# An antibody Fv against a DUF493 protein

The target is a DUF493 domain-containing protein from Ignavibacteriales.

Target sequence: MILDENSKRPEIEYPCNWDYKIIGTDVSEMVKVIEEAVGDLTYEITPSNISKKGNYFSLNLTVFVPSEIVRDIIFQKVSASSFVKIVF

Starting Fv, with VH and VL each numbered sequentially: VH: QVQLVQSGAEVKKPGASVKVSCKASGYTIIKLFMHWVRQAPGQGLEWMGYIRPDNGDTKYAQNFQDRVTMTRDTSISTAYMELSRLRSDDTAVYYCARVDSRKRRSVAFAYWGQGTTVTVSS VL: DIVMSQSPSSLSASVGDRVTITCKSSQSPDNAQLLRASLAWYQQKPGKSPKLLIYWASNLASGVPDRFSGSGSGTDFTLTISSLQPEDFATYYCQQNIQTVTFGQGTKLEIK

A model of the two together, with the target as the first chain:
Amino acid sequence: MILDENSKRPEIEYPCNWDYKIIGTDVSEMVKVIEEAVGDLTYEITPSNISKKGNYFSLNLTVFVPSEIVRDIIFQKVSASSFVKIVF
Amino acid sequence: QVQLVQSGAEVKKPGASVKVSCKASGYTIIKLFMHWVRQAPGQGLEWMGYIRPDNGDTKYAQNFQDRVTMTRDTSISTAYMELSRLRSDDTAVYYCARVDSRKRRSVAFAYWGQGTTVTVSS
Amino acid sequence: DIVMSQSPSSLSASVGDRVTITCKSSQSPDNAQLLRASLAWYQQKPGKSPKLLIYWASNLASGVPDRFSGSGSGTDFTLTISSLQPEDFATYYCQQNIQTVTFGQGTKLEIK
């Protein structure tokens, strides 16, 4: 989770698209946890590279979220996987 | 059921511009990425780029970077692709396409427009 | 940019034959897991829009007959039609979608 680095963050109007960047060690397991977390919500996963050494993989996830609570639940569920190292 | 309906065929002269529309209908509103792909006669598929309808962000394939503009009008669930300074080798069928985000198969194009033929001739 | 090289460019086969089409990516082998996750196959008949057959290298799209299958590892992928039918006359494209989208040049399948 990217911390709120200033106390003046904009008011977010829901529903909206929310973006996550998910870095982990196993693409198949990362996609599995993402799909479990988003359930029936509208989403898109876009693979992207972060290293030529191949130890970590990056997935961009965009989800059409109905609320901040749902947005944060998705973050928590994805972050809890042992295959996920970082979620932004 | 998702449908992508594109504008009709266009005949243009070299140096002109063309603007193709793609209207999304059905359950899925134009919420996520809309991709554009073209196909010259007898040739393969060539990706042109995408637009995010929610914020208007775009990514263009390098070959089109200087000539393509993708826009949208969220009030009518429509995306647009405009190609300027047309050449005869821009003669092609132009498609809009998107993933099936409701089927959790979100990396491959499950939905395609019917195609818009653009002919560029003197 | 990433190149997706299909082989063969065209082929003719008889009804009932097993047909194999290959697709090789110029993507780094270090990205094999990402490549597999983004790897798709499409069928296109003359005058029609492409139709998704396979996603994630090996998963059948909805409504696709099980005579179609996809496989592959590393940077090399294969589309197989186990028993060719007359309606399988088409051109087939592979695709990757890592940051940008790249299609293979296509394989035209003619039924004899």

Every complex here is a computed model, and every binding outcome is a prediction drawn from such models rather than a measurement.

## CDR-L1 and the patch around target V27

As a result of VL Q33R, predicted affinity decreases sharply. In the starting design, our first incumbent, this glutamine hydrogen-bonds to the backbone of target V27 and lies against target V27 and F57. With arginine, the Fv cannot be placed reliably on the target. A long, charged side chain may fit this nonpolar patch poorly.

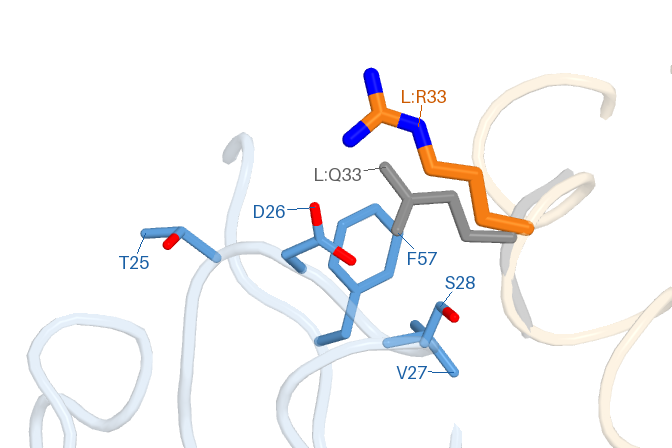
VL Q33R near target V27 and F57, with the old side chain gray, the new one orange and target residues blue. Each close-up shows one of several predicted models, with close polar atoms joined by dashes; the text follows the consensus of the predictions, so the two can differ.

After VL Q33V, the Fv is expected to bind far more loosely. Again no dependable complex emerges. Valine is nonpolar like the patch, but it is shorter than glutamine and its side chain cannot hydrogen-bond.

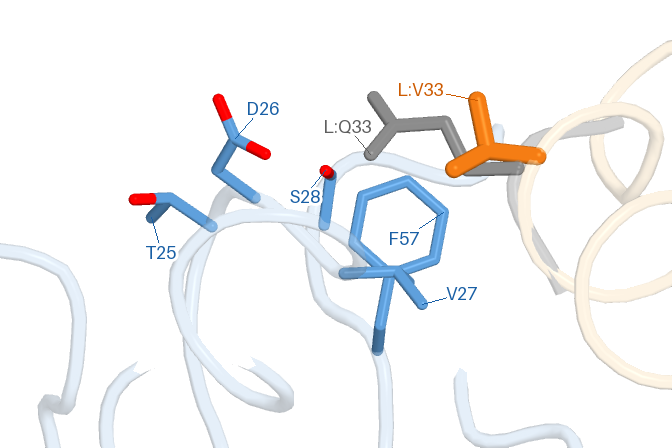
VL Q33V beside target V27 and F57.

Assessed in the model, VL L34Y badly underperforms the incumbent. Leucine rests on target V27, P47 and F57. Tyrosine keeps these, reaches target L59 and hydrogen-bonds to the backbones of target N49 and S58. However, VL Q99 loses its hold on target P47 and S48, and VH V107 leaves target I45. The larger ring may gain its contacts by displacing neighboring loops.

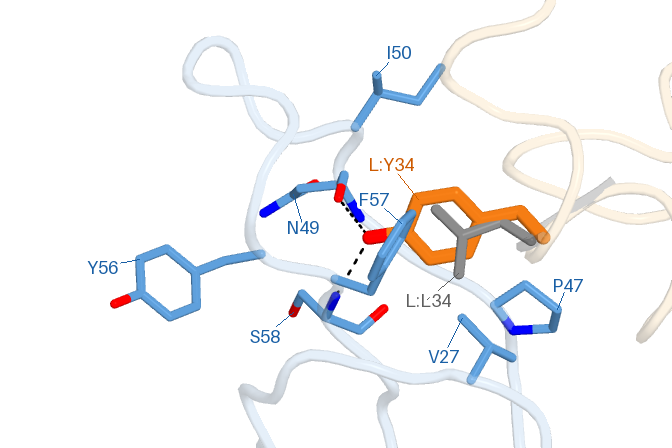
VL L34Y among target V27, P47, N49, F57 and S58.

The way I read the prediction, VL Q33I is a large loss for binding. Isoleucine offers more nonpolar surface than valine but still cannot replace glutamine's hydrogen bond to target V27. There is no trustworthy complex to inspect.

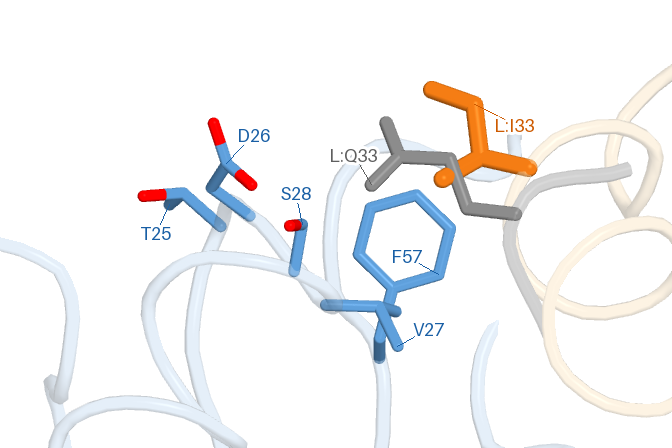
VL Q33I with target V27, S28 and F57.

For the VL Q33W variant, the computed strength of binding shrinks greatly, and the binding geometry is again uncertain. Charged, branched and aromatic replacements all fare poorly, suggesting that the site depends on glutamine's slim shape and its amide. The starting design remains the incumbent.

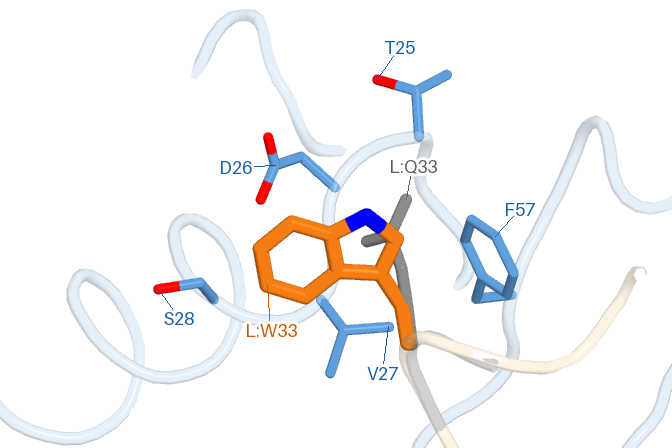
VL Q33W laid onto the earlier design's pose, near target V27 and F57.

## The VH loops, CDR-L3 and the target strand around E44

When VH S101I and VH S106E are introduced into the incumbent, predicted binding is weakened. In CDR-H3, isoleucine settles against target T42, which serine only grazed, while glutamate gives up the other serine's contact with target Y43. VH R105 gains a salt bridge to target E35, but VH L32 leaves target T42. Extra negative charge may be unwelcome on this acidic face, though neither swap is tested alone.

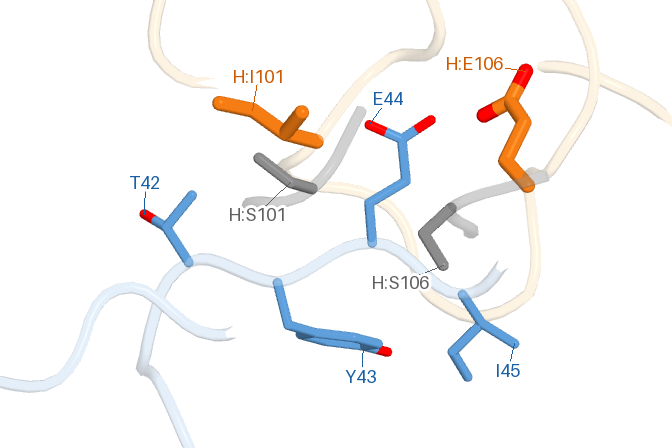
VH S101I and VH S106E along target T42 to I45.

As a result of VH L32H, predicted affinity increases, and this variant becomes the incumbent. The CDR-H1 leucine lies against target T42 and Y43; histidine keeps the first contact and hydrogen-bonds to target E44. A polar ring plausibly suits that carboxylate better than a hydrocarbon does. Nearby, VH S101 gains a backbone hydrogen bond to target Y43, and the backbone bond to target N17 passes from VH K31 to VH I30, although CDR-H3 loses some packing.

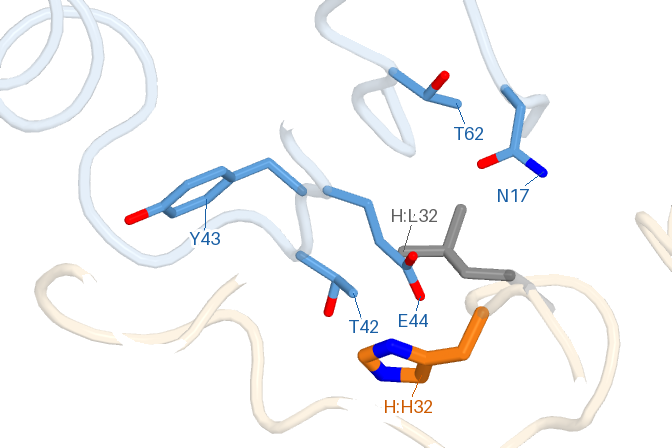
VH L32H beside target T42, Y43 and E44.

After VH T28N and VL A32S, the Fv is expected to bind about as before. Neither position touches the target consistently with either side chain, which probably explains the indifference. The swaps are not kept.

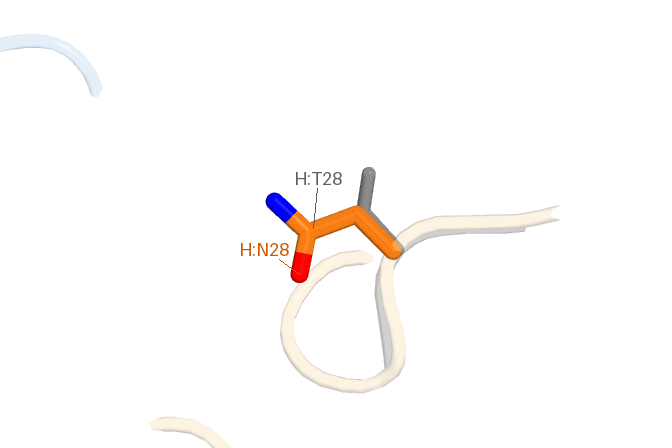
VH T28N, with no target residue close enough to draw.

Assessed together, VH H32Y and VL Q99N underperform the incumbent in predicted binding. Tyrosine still meets target T42 but drops the hydrogen bond to target E44, and VH S101 lets go of target Y43. In CDR-L3, asparagine preserves glutamine's contacts and adds a hydrogen bond to target N49. The losses point toward the VH swap without isolating it.

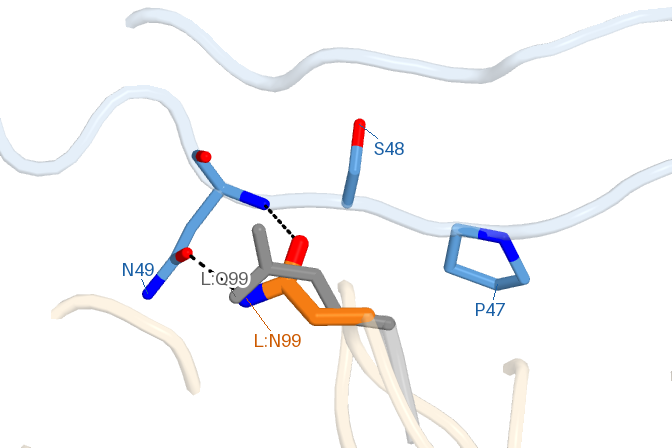
VL Q99N near target P47, S48 and N49.

As I see it, VH K31D is a large predicted loss for binding. Lysine lies across target T42 and F64, which the shorter aspartate scarcely reaches, and neighboring VH H32 loses its bond to target E44. Both the reduced reach and repulsion from that glutamate could contribute.

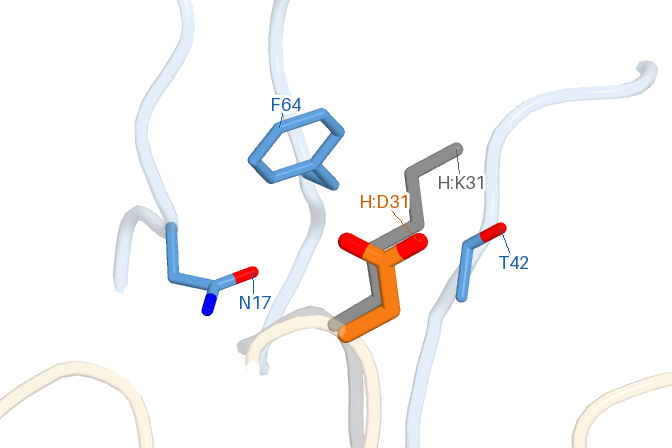
VH K31D with target N17, T42 and F64.

For the variant with VL N97Y and VL Q99N, the computed strength of binding grows, and both swaps join the incumbent. VL N97 only brushes target P47, whereas tyrosine leans on target T46. VL N99 retains the backbone-to-backbone hydrogen bond with target P47 and the contact with target S48. The ring may fill spare room over the strand, but the gain belongs to the pair.

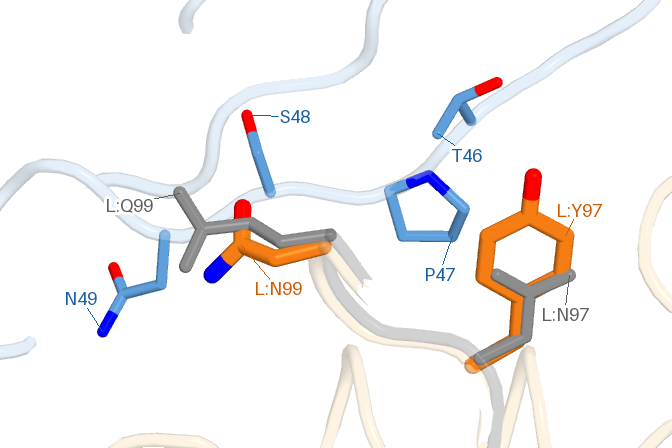
VL N97Y and VL Q99N along target T46 to N49.

## The flanks at target N17 and N49, and the strand between

When VH D54I and VL D30A enter the incumbent, modelled binding is weakened. Isoleucine in CDR-H2 touches target C16 and N17 but forfeits aspartate's hydrogen bond to the latter. Alanine in CDR-L1 largely withdraws from target G54. VL L34 and VL I98 gain packing against target P47, apparently too little to compensate.

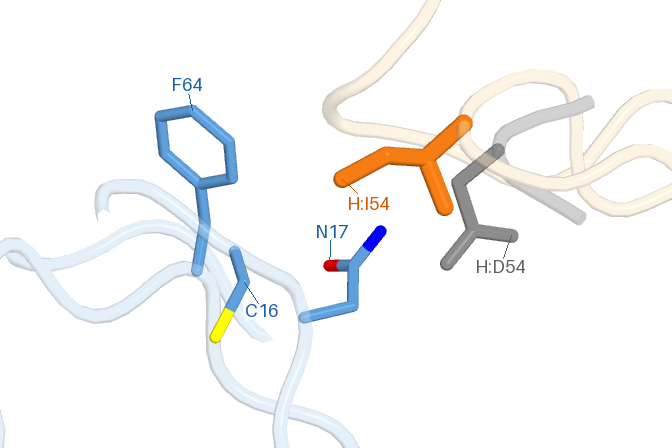
VH D54I beside target C16, N17 and F64.

As a result of VH H32K, VH S106I and VL Q33I, predicted affinity decreases steeply. Lysine bonds to the backbone of target Y43 in place of histidine's bond to target E44. VH I106 adds target V31 to the existing contact with target I45. VL I33 sits on target V27 and F57 without glutamine's hydrogen bond. That swap is already very costly alone, so it may explain much of this result.

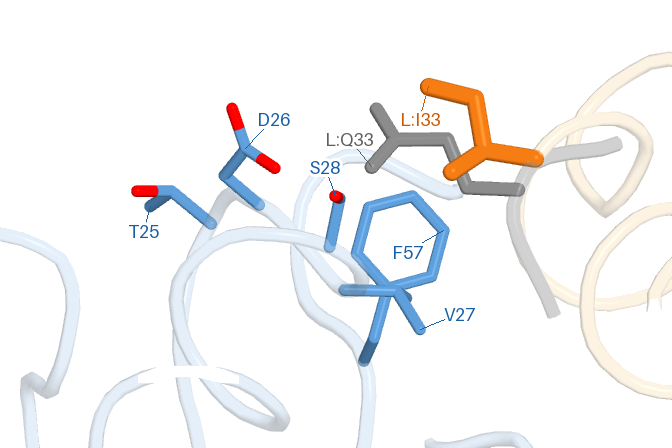
VL Q33I near target D26, V27 and F57.

After VH I30Y, VH V107T and VL N31Y, the Fv is expected to bind tighter, and all three swaps are carried forward. VH Y30 keeps the backbone bond to target N17 and the contact with target F64, while VH T107 stays on target P47. VL Y31 preserves the hydrogen bond to target N49 and extends its packing to target I50. Elsewhere, VH K103 and VH S106 gain hydrogen bonds to target E35 and I45, respectively. Adding surface while retaining polar contacts may be what helps, though no single swap can be credited.

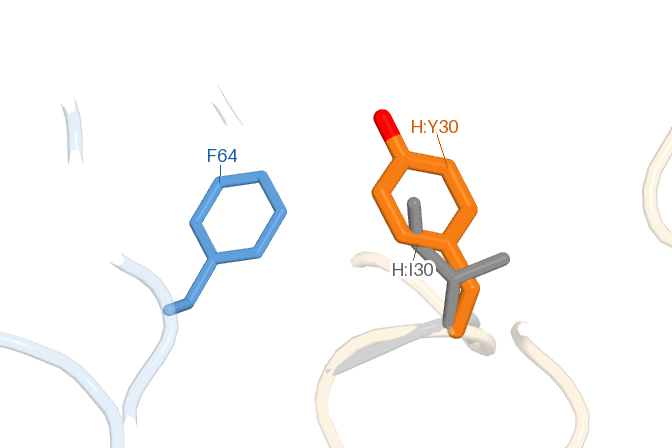
VH I30Y beside target F64.

Assessed as a set, VH S106R, VH T107A and VL Y31G fall far below the incumbent in predicted binding. Arginine forms a salt bridge with target E35 but sacrifices serine's bond to the backbone of target I45. Alanine loses target P47, and glycine loses target N49 and only skims target I50. VH S101 and VH R102 also shed hydrogen bonds to the target backbone. The salt bridge seems unable to offset so much lost fit.

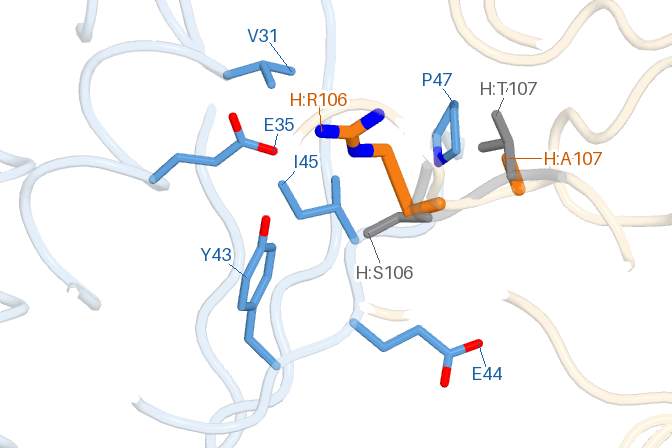
VH S106R and VH T107A near target E35, I45 and P47.

To my eye, the combination of VH V99A, VL Y31H and VL N99P is a predicted loss for binding. Alanine hardly reaches target E44, where valine rested, and histidine gives up tyrosine's contacts with target N49 and I50. Proline loses the backbone bond with target P47, perhaps because it lacks an amide hydrogen or reshapes the loop. The incumbent stands.

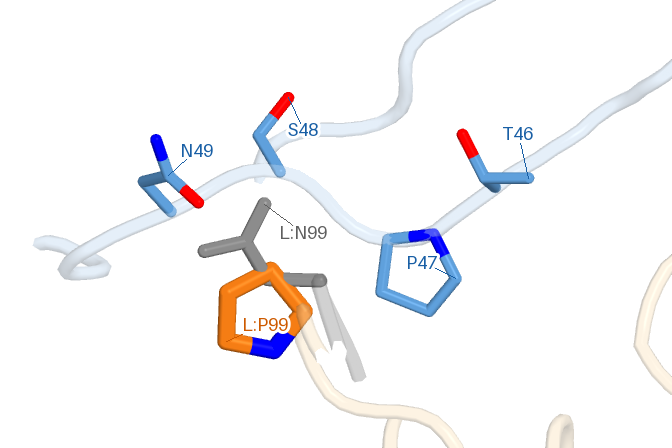
VL N99P with target P47, S48 and N49.

## The whole interface

The best design carries VH I30Y, L32H and V107T with VL N31Y, N97Y and Q99N, and is predicted to bind far better than the start.

Its sequence: VH: QVQLVQSGAEVKKPGASVKVSCKASGYTIYKHFMHWVRQAPGQGLEWMGYIRPDNGDTKYAQNFQDRVTMTRDTSISTAYMELSRLRSDDTAVYYCARVDSRKRRSTAFAYWGQGTTVTVSS VL: DIVMSQSPSSLSASVGDRVTITCKSSQSPDYAQLLRASLAWYQQKPGKSPKLLIYWASNLASGVPDRFSGSGSGTDFTLTISSLQPEDFATYYCQQYINTVTFGQGTKLEIK

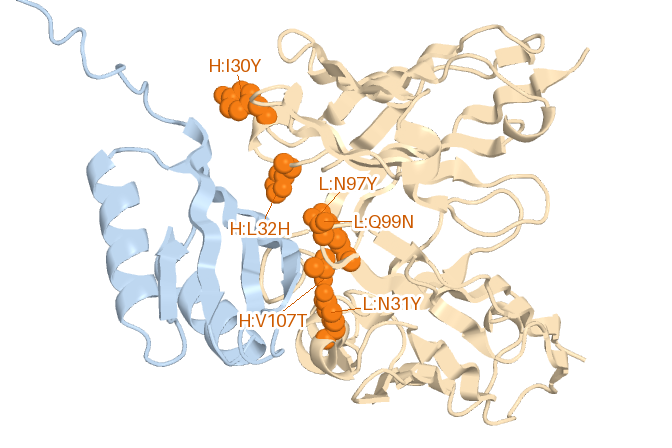
The final complex, with the target pale blue, the binder pale orange and side chains that differ from the start as orange spheres.

The predictions favor hydrogen bonds set within close packing. The clearest preferences, from single swaps, are glutamine at VL 33 and leucine at VL 34 against target V27 and F57, lysine at VH 31 across target T42 and F64, and histidine at VH 32 bonding to target E44.

Combined swaps suggest tyrosines at VL 31, VL 97 and VH 30, small hydroxyl-bearing side chains at VH 101, 106 and 107, aspartate at VH 54 for target N17, and a backbone at VL 99 free to bond with target P47.

The models disfavor replacing VL Q33, putting a bulky ring at VL 34, adding acid at VH 31 and trimming contact residues to alanine or glycine. Against this target, a new contact tends not to make up for an established hydrogen bond that it displaces.